The starting design is a 65-residue helical minibinder set against a heavy-metal-binding protein from Flavobacterium croceum. All structures here are computer models, and the binding outcomes are predicted from them, not measured.

Target sequence: MSFKKLFSICILASLISCLGYSPTPYFTRLAEEQKCDNPPTQVDLYFEGEPTNFSYTKIGIIEVKGGYTDKDDVVINSMKQEAIKRCCNAIIGIKKMYSTEQMGILFDSKNQEKYQAVVYYGIAVQKK

Starting design: MSEEERKLGEILEELKEYVESGELSKEEAKEVRKDYRKIVQDDDYIPFLATVVSIFKALEKIEKQ

Backbone model:
Amino acid sequence: MSFKKLFSICILASLISCLGYSPTPYFTRLAEEQKCDNPPTQVDLYFEGEPTNFSYTKIGIIEVKGGYTDKDDVVINSMKQEAIKRCCNAIIGIKKMYSTEQMGILFDSKNQEKYQAVVYYGIAVQKK
Amino acid sequence: MSEEERKLGEILEELKEYVESGELSKEEAKEVRKDYRKIVQDDDYIPFLATVVSIFKALEKIEKQ
């Protein structure tokens, strides 16, 4: 088998992997945009109903929709990364919900299926 | 649920319906977004984050037309 044929087979196999599903973040800005020269190294999480014993500035609202195979930890990690991008060291009011989504199959249109995506909401804040 | 919290939930649902009705111009959507940010300055909207995000998504869609 020639080297070029092996390379072509590898390219075709990689195209099939595009059926993967990854978290989809959406950010709703509440404060004026500011430069983030020193992004935080960690993000503290506070779920809905959890007391926050600190003053904070609200920066925005984060929504992250999980893909078909995404578990809570993957979705929450995406939420943390979104907060870091926005210079936020905490997320408050975190709540889990579900959204009905459809999964597409690249080579079989008859295998579109509905599934319940894990969705997390939270408010990205800067601790004062 | 407090009376103030219930009323806020009703206001947010009415606003969502209004924004999603398709009646807003791009300029009107910008003004609604500005006024809406004032409404979400307190913590009392936290129970309604999904509705709040839906409103902002709908406004952004209109503004980008």

The binder's third helix lies across the target's strands. Its Leu49, Ala50, Val53 and Phe56 cover a largely nonpolar surface that includes the target's Ile61, Met97, Tyr121 and Ile123. Further along, binder Lys57 pairs with target Glu63, and binder Glu60 hydrogen-bonds to target Tyr26. The binder's second helix and the following loop add polar contacts with the target's Arg29, Tyr56, Lys58 and Lys95.

## Trial 1: positions 50 and 60

With Ala50Glu + Glu60Met, predicted affinity falls sharply relative to the starting design, and the model cannot place the binder reliably. Ala50 rests against the target's Met97 and Tyr121, where a carboxylate is plausibly unwelcome. Methionine at 60 also cannot reproduce the hydrogen bond to target Tyr26, so either replacement could be responsible.

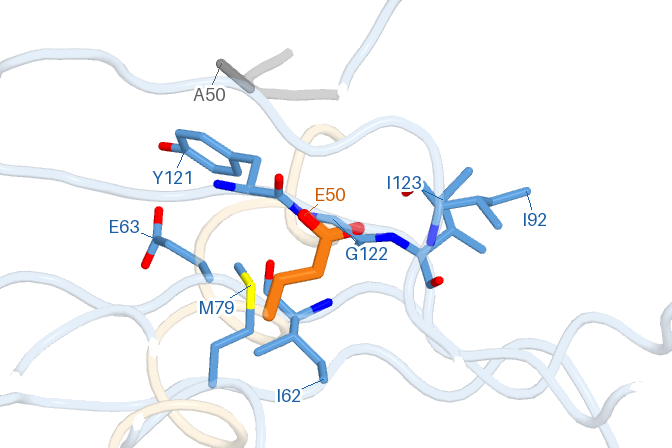
Ala50Glu laid onto the earlier pose near target Met79, Ile92 and Tyr121, with the old side chain gray, the new one orange and target residues blue. In every panel, a dashed line is a polar contact in that particular model; the text counts only contacts that most of the models share.

## Trial 2: positions 30 and 60

Per the model, Lys30Arg + Glu60Asp probably boosts affinity, and this becomes the best design so far. Binder position 30 has no steady target contact with either side chain. Asp60 keeps the hydrogen bond to target Tyr26. A shorter acid may lose less freedom on binding, though the contacts do not show which replacement helps.

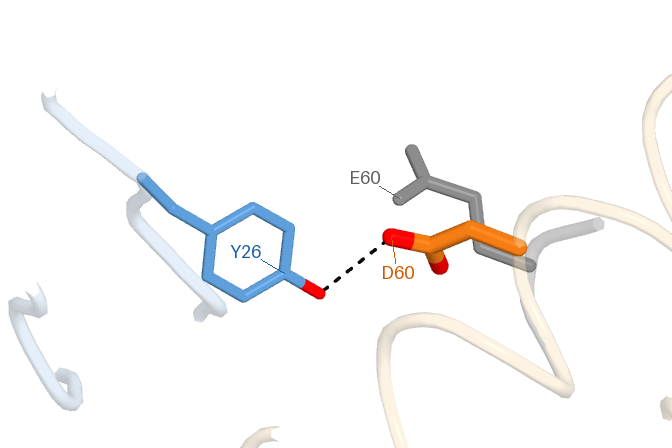
Glu60Asp beside target Tyr26.

## Trial 3: positions 50 and 56

For Ala50Tyr + Phe56His, computed affinity declines. Tyr50 still lies against the target's Met97 and Tyr121, so a large residue can fit there. The more polar His56 keeps target Thr28 but trades Leu30 for Tyr26. Binder Val52 gains target Ile61, while binder Arg37 loses its hydrogen bond to the target's Arg29 backbone, suggesting a less favorable seating.

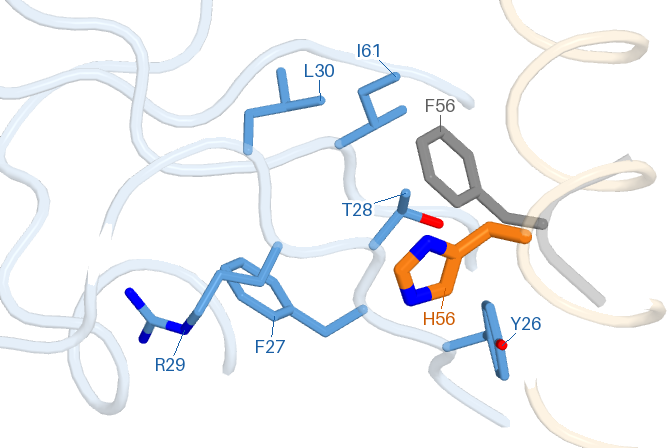
Phe56His with target Tyr26, Thr28, Leu30 and Ile61.

## Trial 4: positions 41 and 50

The Gln41Asn + Ala50Leu variant's predicted affinity drops steeply, with no dependable pose. Gln41 binds target Lys58 through its backbone, which asparagine could in principle do too. Leucine may sit awkwardly against the target's Met97 and Tyr121, but the two effects cannot be separated.

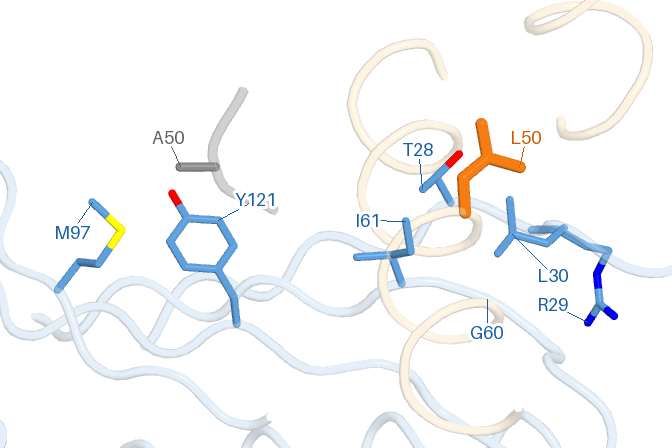
Ala50Leu laid onto the earlier pose, with target Ile61, Met97 and Tyr121.

## Trial 5: positions 57 and 60

After Lys57Trp + Asp60Leu, modelled affinity is far below that of the best design so far, and the docking becomes uncertain. Lys57 lies on target Tyr26 and forms a salt bridge with Glu63, while Asp60 hydrogen-bonds to the same tyrosine. The new hydrophobic side chains can replace neither polar interaction, which likely explains the loss.

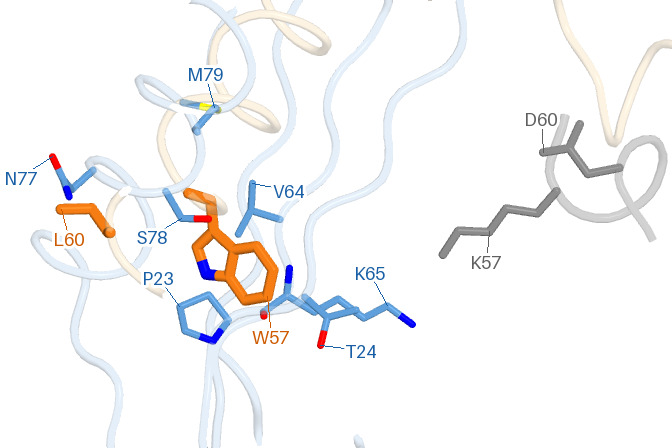
Lys57Trp + Asp60Leu laid onto the earlier pose, near target Pro23, Thr24 and Lys65.

## Trial 6: positions 43 and 50

The model suggests that Asp43Pro + Ala50Val lowers affinity. In the best design so far, Asp43 only grazes target Lys58, and proline makes similarly faint contact. Val50 keeps target Tyr121 but loses Met97, and binder Pro47 loses its backbone hydrogen bond to target Lys95. A stiffer loop or a branched residue in the helix could each disturb this region.

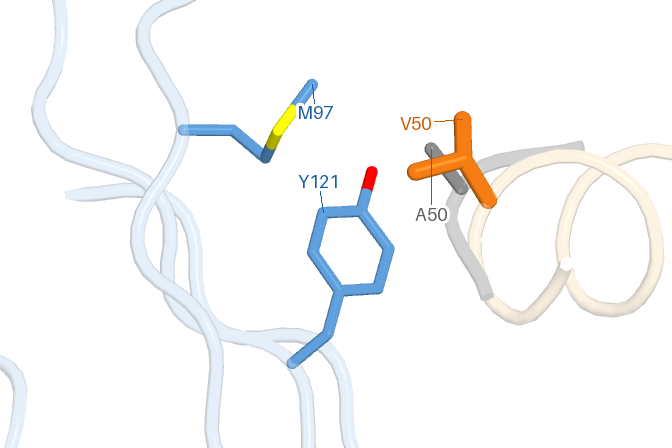
Ala50Val with target Met97 and Tyr121.

## Trial 7: positions 18, 37 and 40

For Tyr18Phe + Arg37Gln + Val40Ile, predicted affinity holds steady, and the replacements are not kept. Position 18 makes no regular target contact. Gln37 gives up arginine's hydrogen bond to the target's Arg29 backbone, while the larger Ile40 settles onto target Leu30. The loss and gain may cancel, or both may be minor.

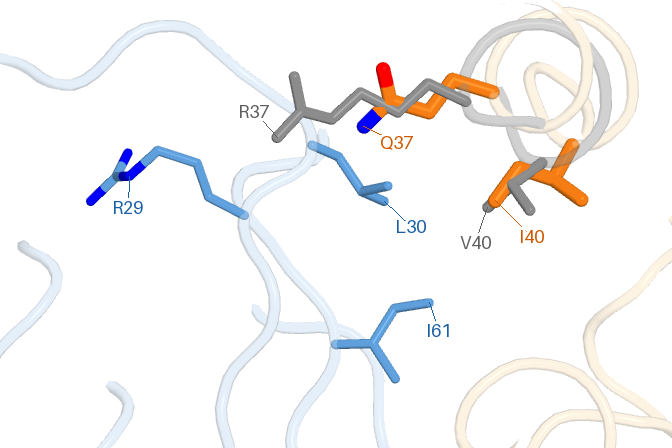
Arg37Gln + Val40Ile with target Arg29, Leu30 and Ile61.

## Trial 8: positions 46 and 53

The Ile46Tyr + Val53Ala variant's computed affinity decreases greatly. Tyr46 keeps target Ile123, reaches Ile92 and hydrogen-bonds to Tyr56. Ala53, however, retains only Tyr121 of valine's target partners, losing Tyr26 and Glu63. Hydrogen bonds around target Lys58 rearrange, and binder Arg37 releases target Arg29. Thinner packing under the third helix plausibly outweighs the new loop contacts.

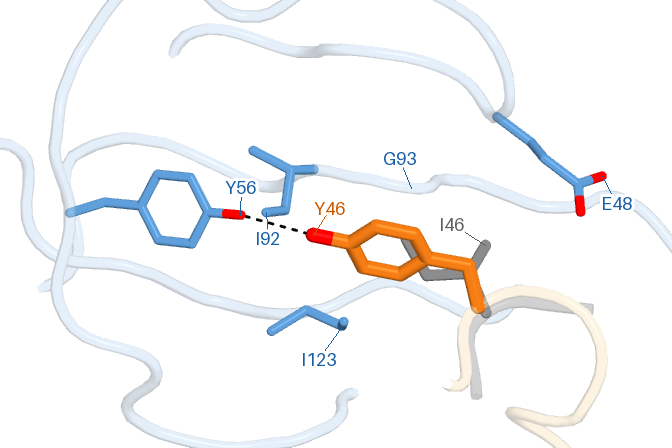
Ile46Tyr with target Tyr56, Ile92 and Ile123.

## Trial 9: positions 17, 36 and 51

With Glu17Asn + Tyr36Leu + Thr51Val, predicted affinity rises greatly, and all three pass into the new best design so far. None of these positions contacts the target consistently, before or after, so direct contacts do not explain the gain. The replacements may help the binder hold its shape.

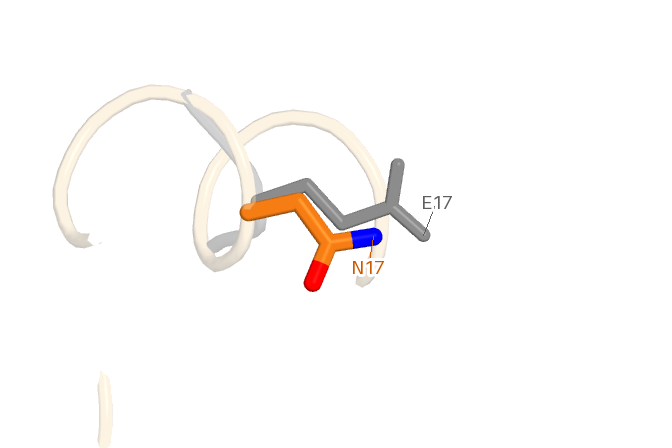
Glu17Asn, with no target residue close enough to be drawn.

## Trial 10: positions 37, 40 and 46

Per the model, Arg37Gln + Val40Ile + Ile46Ala probably weakens binding. Gln37 now preserves arginine's contacts, and Ile40 adds target Ile61 and a backbone hydrogen bond to Lys58. Ala46 loses isoleucine's packing on target Gly93 and Ile123, and binder Asp43 loses its current salt bridge to Lys58. Ala46 is the likelier cause, since the other replacements were tolerated in trial 7, albeit in an earlier design.

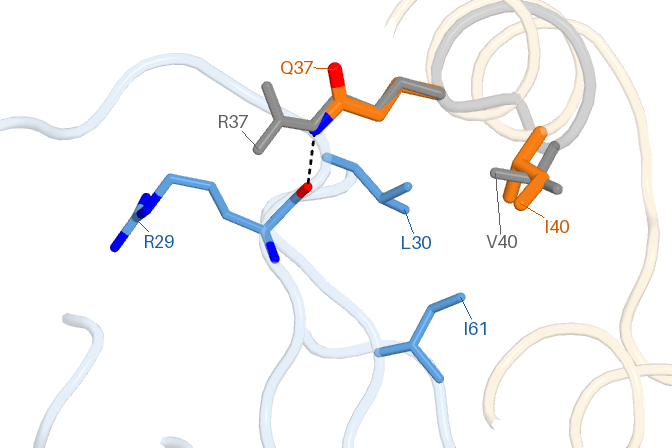
Arg37Gln + Val40Ile with target Arg29, Leu30 and Ile61.

## Trial 11: positions 40 and 45

For Val40Ile + Tyr45Met, modelled affinity is essentially unchanged, so the best design so far stands. Ile40 again extends to target Ile61 and Lys58, while position 45 has no lasting contact either way. Binder Asp43 loses its hydrogen bond to target Tyr56 and its salt bridge, and binder Ile46 shifts from target Ile123 toward Glu48. This edge seems able to exchange contacts at little cost.

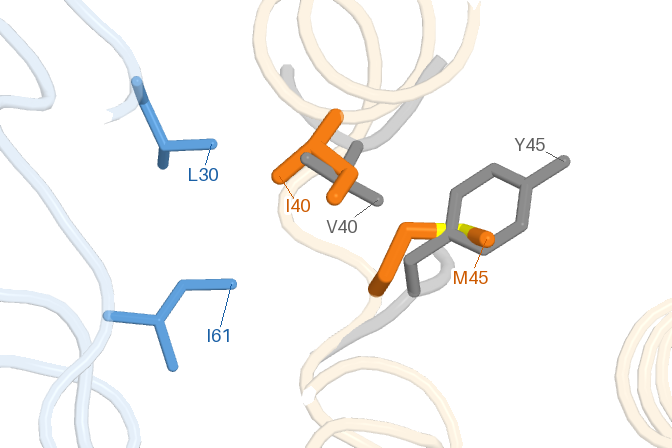
Val40Ile + Tyr45Met with target Leu30 and Ile61.

## Trial 12: positions 49 and 56

The Leu49Lys + Phe56Ile variant's predicted affinity falls a long way, and no convincing complex emerges. Leu49 nestles among the target's Ile61, Tyr121, Gly122 and Ile123, a nonpolar patch that probably suits a charge poorly. Removing Phe56's ring from target Thr28 may add to the loss.

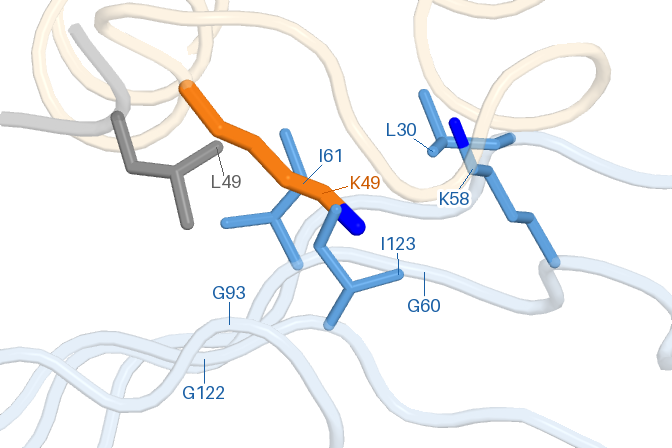
Leu49Lys laid onto the earlier pose, with target Ile61, Gly122 and Ile123.

## Trial 13: positions 37, 49 and 60

Following Arg37Val + Leu49Glu + Asp60Gly, computed affinity decreases sharply, again without a trustworthy pose. Glutamate brings the opposite charge to the same nonpolar patch. Valine and glycine also remove the side chains that hydrogen-bond to the target's Arg29 backbone and Tyr26, so the damage may be shared.

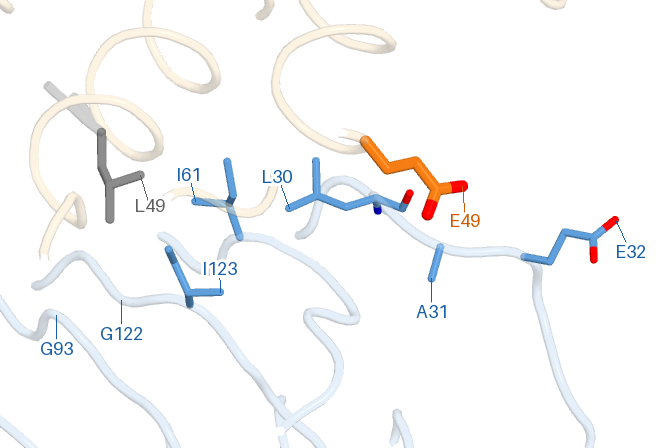
Leu49Glu laid onto the earlier pose, with target Leu30, Ile61 and Ile123.

## Trial 14: positions 42 and 49

The model indicates that Asp42Asn + Leu49Gly greatly lowers affinity. Asn42 gives up only a marginal contact with target Lys58, although binder Gln41 and Asp43 also lose bonds to that lysine. Gly49 merely brushes target Tyr121 and leaves the rest of leucine's patch uncovered. That lost packing, along with glycine's poor helix propensity, is the likeliest explanation.

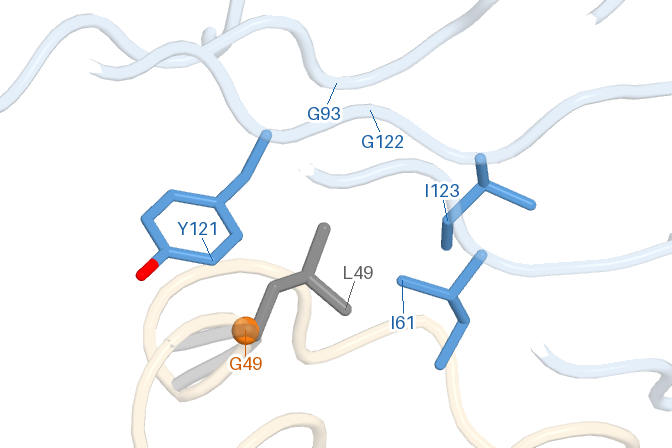
Leu49Gly with target Ile61, Tyr121, Gly122 and Ile123.

## Trial 15: positions 45 and 52

For Tyr45Met + Val52Leu, predicted affinity improves, giving a new best design so far. Met45 has no steady target contact, and Leu52, like valine, only skims target Ile61. Binder Phe56, however, now rests on Ile61. Leucine may help seat the third helix, a reading supported, though not proved, by the neutral trial 11, which also carried Tyr45Met.

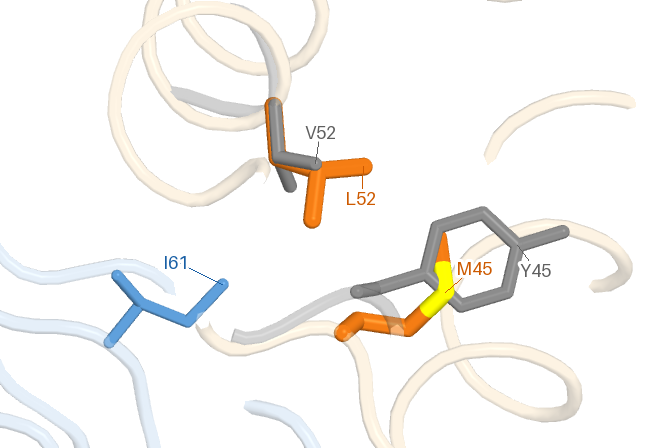
Tyr45Met + Val52Leu with target Ile61.

## Trial 16: positions 47, 49 and 60

The Pro47Val + Leu49Lys + Asp60Glu variant's modelled affinity drops heavily, and the binder shifts. Lys49 lies along leucine's patch, forms a salt bridge with target Glu48 and hydrogen-bonds to the Gly93 backbone, while Glu60 keeps target Tyr26. But Val47 lacks proline's backbone bond to target Lys95, and binder Ile46 and Phe56 lose target Gly93 and Ile61, respectively. The new polar contacts apparently do not compensate.

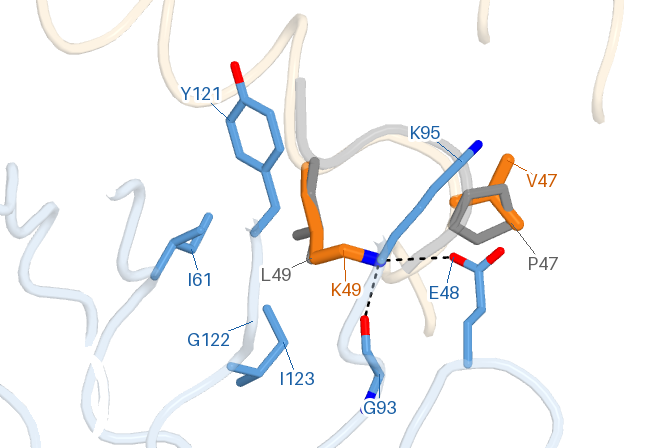
Pro47Val + Leu49Lys with target Glu48, Ile61, Gly93 and Lys95.

## Trial 17: positions 56 and 57

With Phe56Leu + Lys57Tyr, predicted affinity decreases steeply, and the binder's placement is unresolved. Leucine may cover the target's Thr28 and Ile61 less well than phenylalanine. Tyrosine removes a positive charge near target Lys65, but also the salt bridge to Glu63. As in trial 5, losing that pairing may matter more.

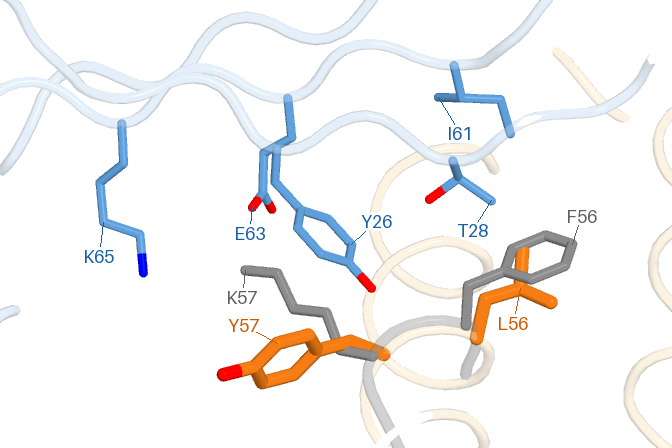
Phe56Leu + Lys57Tyr with target Tyr26, Thr28, Ile61, Glu63 and Lys65.

## Trial 18: positions 50 and 53

Per the model, Ala50Asn + Val53Lys probably lowers affinity greatly, and no reliable pose is found. Both put polar groups where compact nonpolar residues meet target Tyr121 and its neighbors. Lys53 could conceivably pair with target Glu63, but burying these groups likely costs more than it returns.

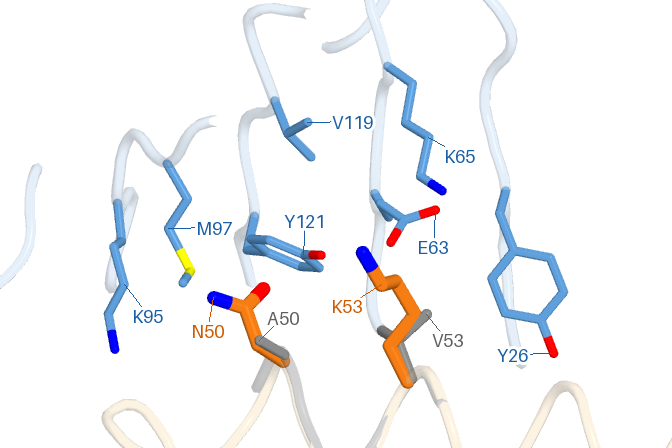
Ala50Asn + Val53Lys laid onto the earlier pose, with target Tyr26, Glu63, Met97 and Tyr121.

## What this target wants

The best design overall comes from trial 15 and carries Glu17Asn + Lys30Arg + Tyr36Leu + Tyr45Met + Thr51Val + Val52Leu + Glu60Asp. Its modelled interface is confident, and its predicted affinity is far above that of the start.

Final design: MSEEERKLGEILEELKNYVESGELSKEEAREVRKDLRKIVQDDDMIPFLAVLVSIFKALDKIEKQ

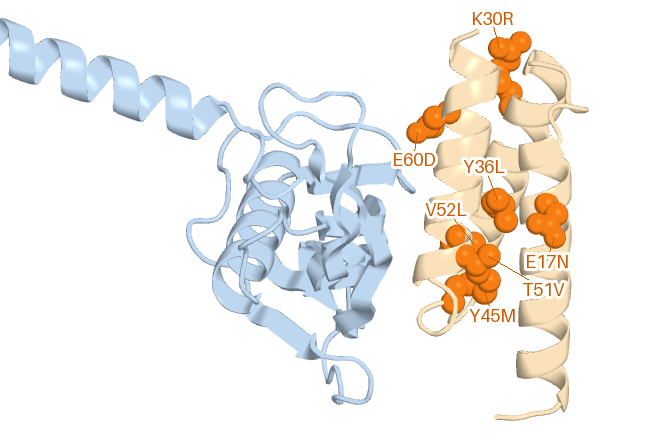
The whole final complex, with the target pale blue, the binder pale orange and side chains that differ from the start as orange spheres.

The predictions favor a nonpolar face on the binder's third helix: Leu49 on the target's Ile61 and Tyr121 to Ile123, Ala50 against Met97 and Tyr121, Val53 between Tyr26 and Tyr121, and aromatic Phe56 over Thr28 and Ile61. Beyond that face, they favor a positive side chain at binder position 57 for target Glu63 and a short acid at 60 for target Tyr26. In the binder's loop, Ile46 and Pro47 appear worth keeping, while positions 37 and 40 seem more forgiving.

They argue against charged or polar residues on the nonpolar face, shrinking positions 49 or 53, enlarging 50, and making 57 or 60 hydrophobic. Since replacements always came in groups, these single-position preferences remain inferences. The largest predicted gain comes from residues without steady target contacts, so the positions supporting the interface deserve attention too.